The target is a DUF2190 family protein.

Target sequence: MNNTHIVNPCGKAEFAAANAAYTNVAASAGTWNKGPDAVLVWATTNAYIEVGDSPTATSASTPIPANTIVLFKVPPGVTDTWSVSAIQIAANGTVYAKPINQG

Starting minibinder sequence: SSKKEKRLEKEADKTLDKWFKFFEENGIEYEVEVHLDLDKNRLELEFDFPKSGGSVIQLFKADD

Co-folded model of the target and the binder:
């Protein structure tokens, strides 16, 4: 099997970009239906990021550096809606996320 | 294709420097893999984080 079909799960209405402000308390950005296989994420400060069903980022989540666009895979096991959660490493900030299909 | 490969490596080196500084400043344990796909003019940096079990990807493409 060698074909990847182009789907339009990234239409602005359904899979719009989202953002959330985080502190030392985790925040969650977006509420998207399953469909996209990836999400672009960036944060204004260094942050721990978690993607999935009802995520709650902690210091055990994936760290990313500030102002860096990073690609996360959407976990294949999401069964309902999914989101991106962020919590600060050292400073308050804002996480931005946009669902995409790699492709 | 040699020019595209050198451009990909140069951009990847800049990004690696940013990530390594971030890792060092924050005491982050990591593993990095480099994947070069010359047929698609792509280079991928995959960062894996043993503590969290998570991973992230940085993508680079040579053509515009």
């Amino acid at each position: 099997m060698n074909n990847t079909h182009i789907v339009n799960p990234c239409g602005k209405a359904e899979f719009a970009a989202a953002n959330a402000a985080y502190t030392n308390v985790a925040a969650s950005a977006g509420t998207w239906n399953k469909g996209p296989d990836a999400v672009l994420v960036w944060a204004t400060t260094n942050a721990y990021i978690e993607v999935g069903d009802s995520p709650t980022a902690t210091s055990a989540s994936t760290p990313i550096p500030a102002n860096t666009i990073v690609l996360f895979k959407v976990p294949p096991g999401v069964t309902d809606t999914w989101s991106v959660s962020a919590i600060q490493i050292a400073a308050n900030g804002t996480v931005y996320a946009k669902p995409i299909n790699q492709g | 294709s040699s020019k595209k490969e050198k451009r990909l490596e140069k951009e990847a080196d800049k990004t690696l420097d940013k990530w390594f500084k971030f890792f060092e400043e924050n005491g982050i344990e990591y593993e990095v893999e480099v994947h070069l796909d010359l047929d698609k003019n792509r280079l991928e940096l995959e960062f894996d984080f043993p503590k969290s079990g998570g991973s992230v990807i940085q993508l680079f493409k040579a053509d515009d």

None of these binders was made or assayed, so every structure and every effect on binding is a prediction.

The first design, V56W, was predicted to impair binding. In the binder's third strand, V56 had rested against the target's V70 and F72. With tryptophan the complex could not be modelled reliably, which suggested too little room for a large ring. The starting sequence remained the working design.

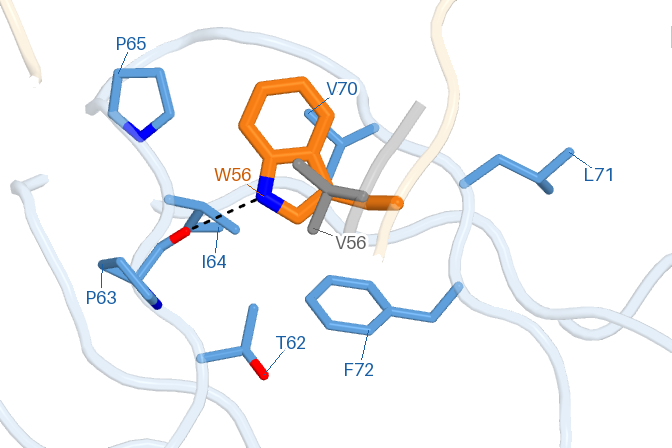
V56W near target V70, L71 and F72, with the old side chain gray, the new one orange and target residues blue. The close-ups each come from a single predicted structure, whose polar contacts are dashed; the discussion ignores those that don't recur across predictions.

W19R/F22M/S55D/V56I was also predicted to impair binding and was dropped. W19 and F22, on the binder's first helix, had covered the target's I64 and P65, with W19 extending to T68 and V70, and F22 to N46, P63 and I89. No dependable binding mode emerged. Stripping both aromatics from this largely nonpolar patch was a plausible cause, though the changes at 55 and 56 could have contributed.

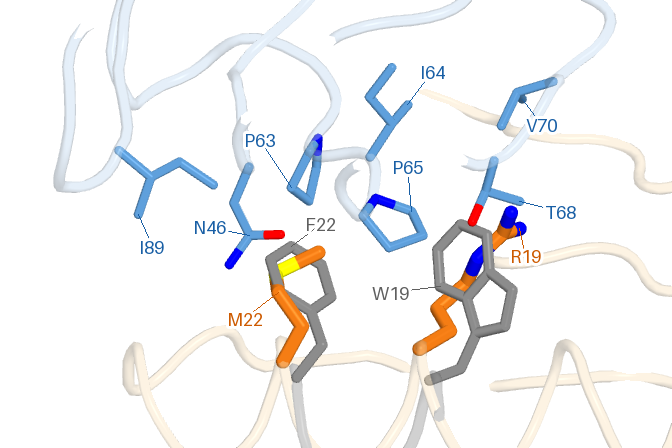
F22M and W19R around target P63, I64, P65 and V70.

V56A improved predicted binding and became the working design. Alanine only grazed the target's T62, V70, L71 and F72, giving up valine's firmer contact. The contacts alone did not explain the gain, but a smaller side chain may have let the strand settle more comfortably.

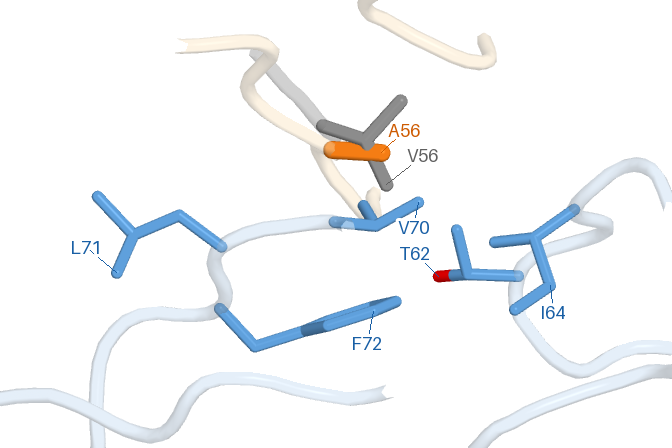
V56A beside target T62, V70, L71 and F72.

With K40D/Q58I, predicted binding was greatly impaired, and no trustworthy complex was obtained. The binder's loop residue K40 had no lasting target contact, whereas Q58 in the third strand had hydrogen-bonded to the backbone of target I69. An isoleucine side chain cannot make that bond, a likely cost, although the charge reversal at 40 was not assessed separately.

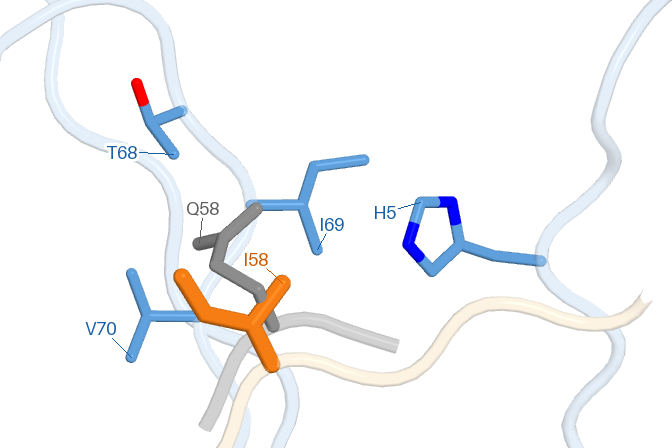
Q58I near target T68, I69 and V70.

N41D/K61E was predicted to improve binding and was carried forward. Position 41, in the binder's second strand, stayed clear of the target. In the third strand, E61 kept lysine's contact with target I6 and added a backbone-to-backbone hydrogen bond with T4. That bond or the more negative charge may have helped.

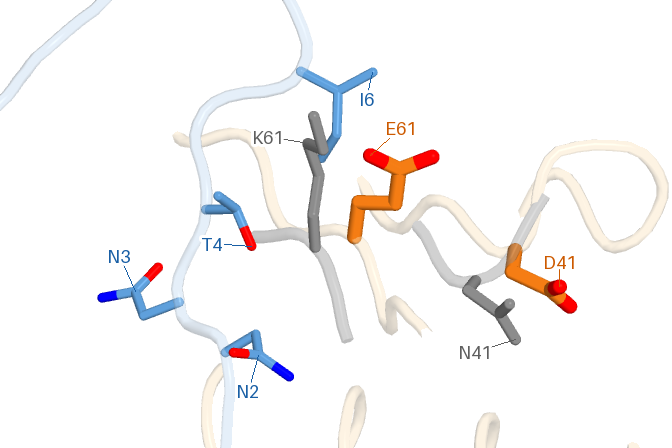
K61E and N41D, with target N3, T4 and I6.

Restoring valine through A56V impaired predicted binding, so alanine stayed. Valine again lay against target V70 and F72, but the binder's W19 lost contact with I64, and its I57 with K73. Extra bulk at 56 seemed to buy local contact at the expense of the surrounding fit.

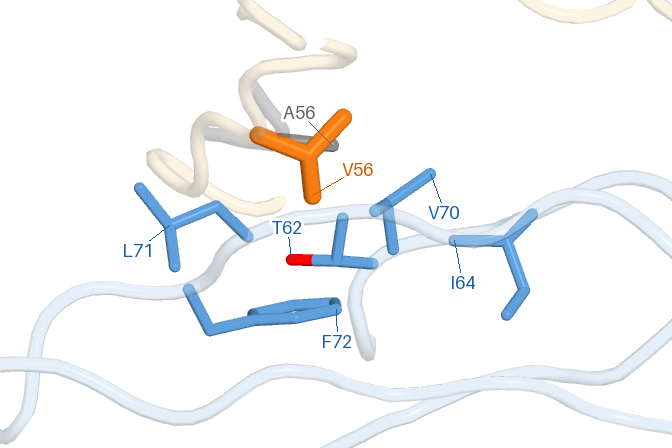
A56V facing target V70 and F72.

A large predicted improvement in binding came with S52A/G54Q/S55P, which became the working design. In the binder loop before the third strand, G54 had only brushed target T62. Q54 lay against V51, hydrogen-bonded to that residue's backbone, and used its own backbone to bond with T62. A52 added T62 to serine's contact with S61, while P55 touched the target only lightly. Binder E61 lost its bond to T4. The new anchoring and a loop stiffened by proline could both have contributed.

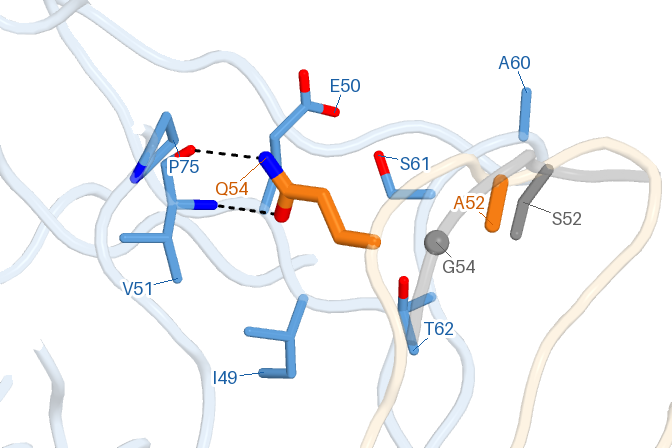
G54Q and S52A near target V51, S61 and T62.

L59F was predicted to impair binding and was not kept. This third-strand position contacted target L71 with either side chain, and binder Q54 gained contact with F72. The ring found no new partner, but the contacts gave no clear reason for the decline.

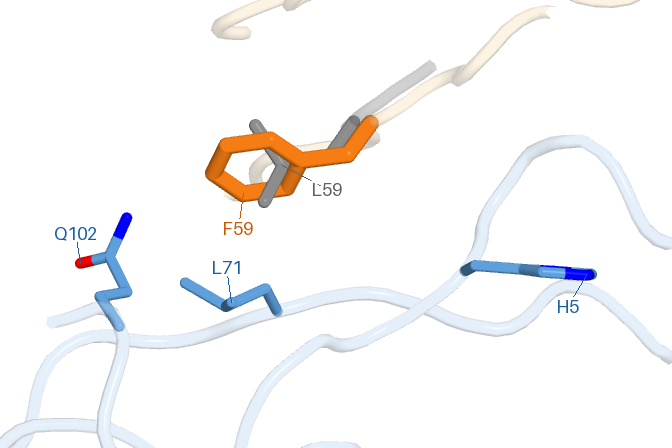
L59F beside target L71 and Q102.

Predicted binding was also impaired by F22M. Methionine reached the same target residues as phenylalanine: N46, P63, I64, P65 and I89. Binder K18, however, lost its hydrogen bonds to T68 and the A66 backbone, while gaining contact with P65. A flexible chain probably supported the helix less well than a flat ring against the prolines.

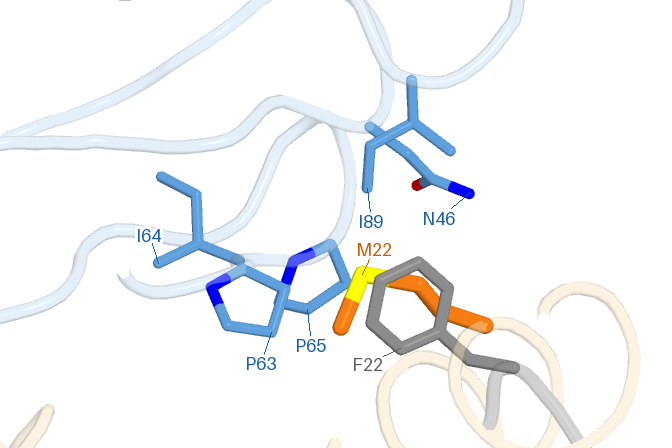
F22M among target N46, P63, I64, P65 and I89.

F22Y was predicted to impair binding severely, and phenylalanine was retained. Tyrosine kept the contacts with target N46 and P63 through P65 but lost I89, and the binder shifted on the target. The site apparently could not accommodate the added hydroxyl in the original arrangement.

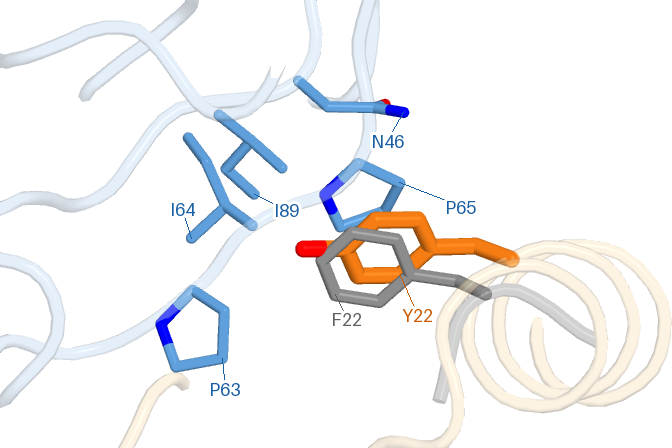
F22Y with target N46, P63, P65 and I89.

F49L impaired predicted binding and was set aside. From a binder loop, F49 had spanned target T62 and P63, whereas leucine reached only P63. New contacts from binder E11 to N3 and from K18 to P65 seemingly did not make up for the lost ring.

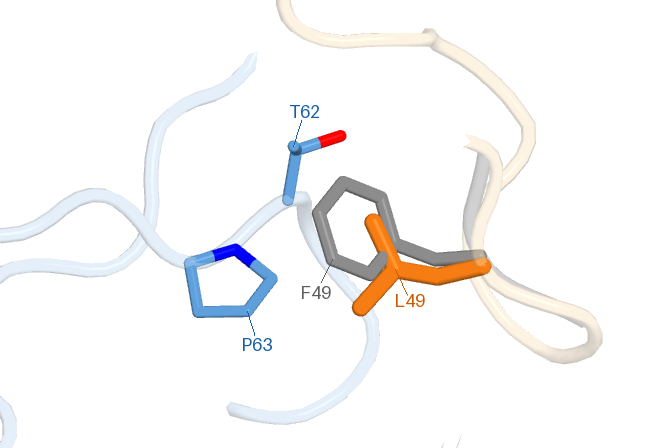
F49L next to target T62 and P63.

For K18R/F22W/I28M/L59I, the prediction was greatly impaired binding. The helix residue K18 had hydrogen-bonded to target T68 and the backbones of A66 and N67, but arginine merely skimmed T68. W22 missed I89, and the binder's W19 lost I64. M28, in a loop, and I59 preserved the contacts with P63 and L71, respectively. The damage thus appeared to centre on the helix, though no single substitution could be blamed.

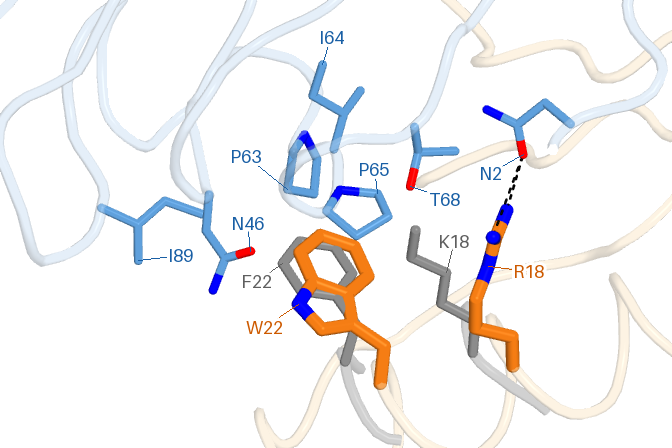
F22W and K18R near target P63, P65, T68 and I89.

K18R/F22Y/F49Y/A56L was likewise predicted to impair binding sharply, and its placement on the target was too uncertain to interpret. It altered the binder's hydrogen-bonding lysine and both phenylalanines around target P63, and put bulk back at 56. F22Y had already been costly alone, so the other effects could not be read.

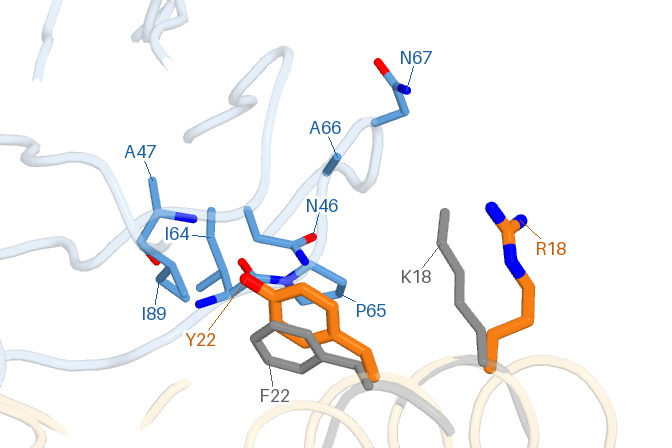
F22Y and K18R laid onto the earlier design's pose, near target N46, P65, A66 and N67.

N26F/F49I/P55S, too, greatly impaired predicted binding. On the binder helix, F26 turned asparagine's slight contact with target N46 and I89 into closer packing. But I49 lost T62, as leucine had, and S55 kept only the light contact with L71 and F72 while giving up proline's rigidity. Those changes may have outweighed the new packing.

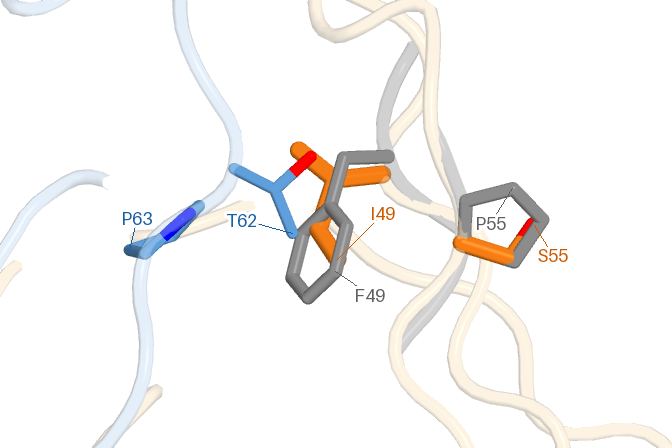
F49I and P55S, with target T62 and P63.

Binding was predicted to be heavily impaired by K18R/I28V/Q54E, leaving the working design unchanged. R18 lost lysine's bonds to the target's A66 through T68, while V28 still met P63. E54 kept the backbone bond to T62 but lost V51, plausibly because glutamate lacks glutamine's side-chain hydrogen-bond donor. Binder A52 also left S61 and T62, although G53 gained a backbone bond with A60. Either the helix or the loop could have accounted for the decline.

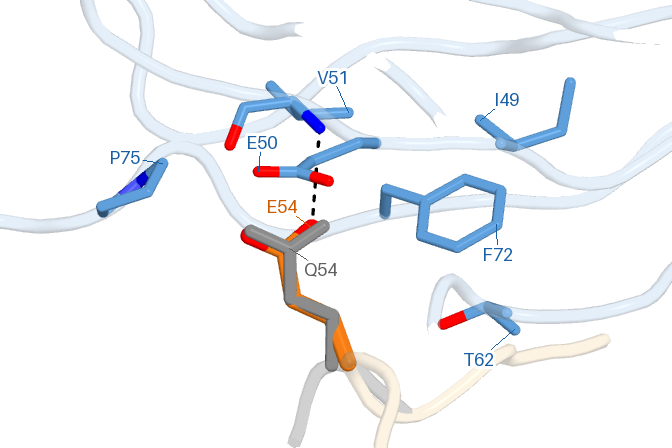
Q54E near target E50, V51 and T62.

E31S/E33D/L59R/F60I was predicted to improve binding and became the working design. R59 traded leucine's contact with target L71 for a hydrogen bond to the Q102 backbone. Binder K40 and R42 gained bonds to the backbone of G103, while K18 lost its bond to A66. Positions 31, 33 and 60, all in binder strands, made no persistent target contact. Polar attachment to the target's C-terminal end was a reasonable explanation, though R59 was never isolated.

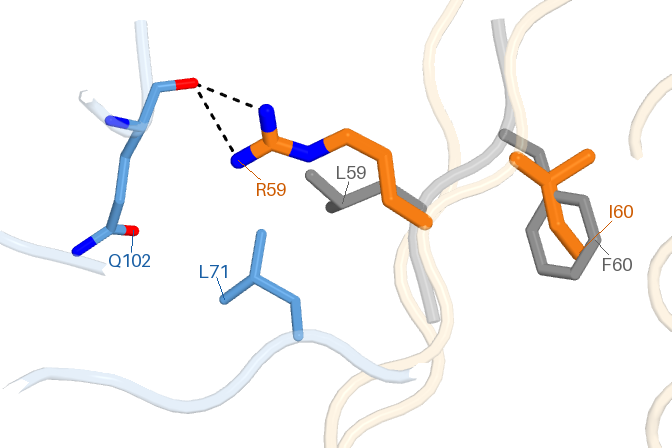
L59R and F60I, with target L71 and Q102.

F22W/I28L brought a large predicted impairment of binding. L28 still contacted target P63, and W22 gained a hydrogen bond to N46 but again missed I89. Elsewhere on the binder, W19 lost I64, K18 its bond to N67, and R42 its bond to G103. The larger ring may have nudged the helix out of place, although leucine's share was unknown.

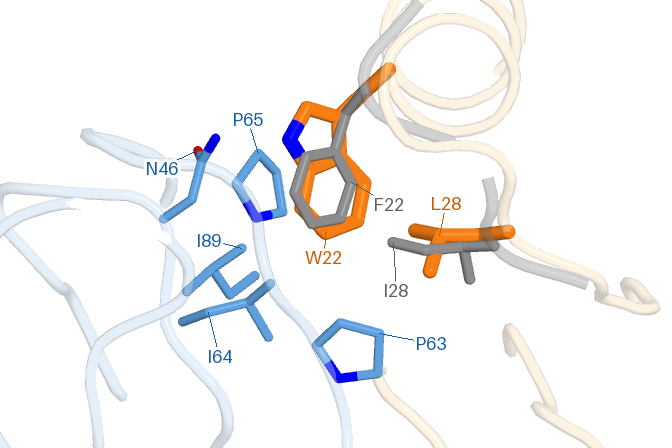
F22W and I28L around target N46, P63 and I89.

Q54K/I57S was predicted to impair binding greatly and was also discarded. Like glutamate, K54 kept the backbone bond to target T62 but lost V51, and binder A52 again left S61 and T62. In the third strand, S57 preserved the backbone pairing with L71 but lost isoleucine's side-chain contact with L71 and K73. Backbone bonds alone appeared insufficient.

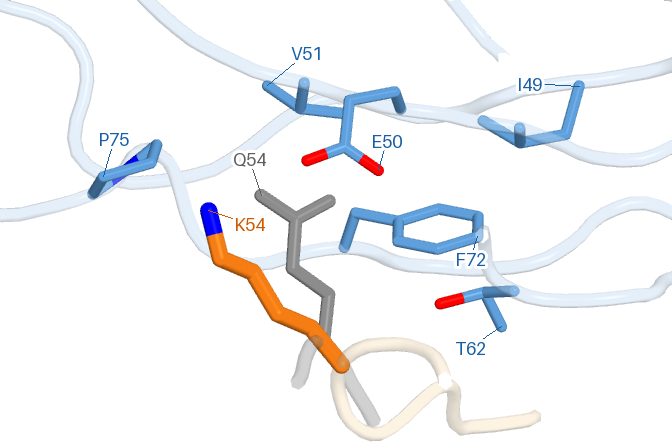
Q54K near target E50, V51 and T62.

T15A improved predicted binding and was kept. Neither residue at this helix position made lasting contact with the target. Binder K18 regained its bond to A66 and A56 settled against F72, while R42 lost G103, A52 lost T62 and I57 lost K73. These mixed changes did not explain the gain, but alanine's preference for helices may have steadied the segment carrying K18, W19 and F22.

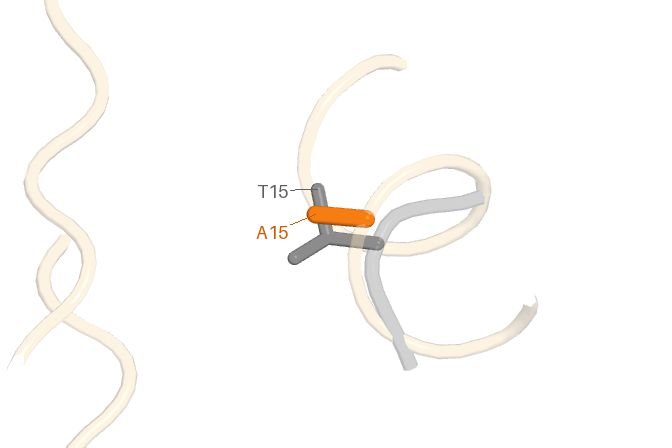
T15A, with no target residue close enough to be drawn.

The best design overall combined T15A/E31S/E33D/N41D/S52A/G54Q/S55P/V56A/L59R/F60I/K61E. It had a confidently modelled interface and was predicted to bind far better than the starting design.

Final sequence: SSKKEKRLEKEADKALDKWFKFFEENGIEYSVDVHLDLDKDRLELEFDFPKAGQPAIQRIEADD

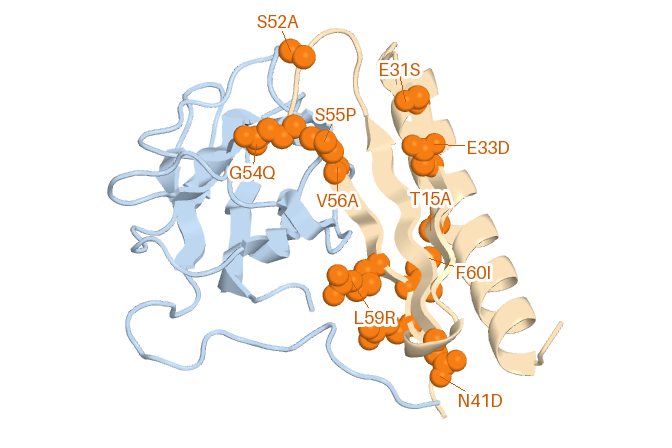
The whole final complex, with the target pale blue, the binder pale orange and side chains that differ from the start as orange spheres.

The predictions favored aromatic cover over the target's P63, I64 and P65, supplied by binder W19, F22 and F49 with I28 alongside. Position 22 was especially particular, since methionine, tyrosine and the designs containing tryptophan all fared worse than phenylalanine. At 49, the ring reached target T62 where aliphatic side chains did not.

Along the target's V70 to F72 strand, the models favored a small alanine at binder position 56 and a hydrophobic isoleucine at 57, whose backbone paired with L71. Around this core they favored polar side chains that reached the target's backbone: K18 for A66 and N67, Q54 for V51, and R59 for Q102. Evidence for these polar residues and for I57 came mainly from combined substitutions, as did the case for keeping P55 and Q58.

The changes to avoid, by these predictions, were added bulk at 56, replacement of either interface phenylalanine, an aromatic at 59 and, less certainly, arginine at 18 or a charge at 54.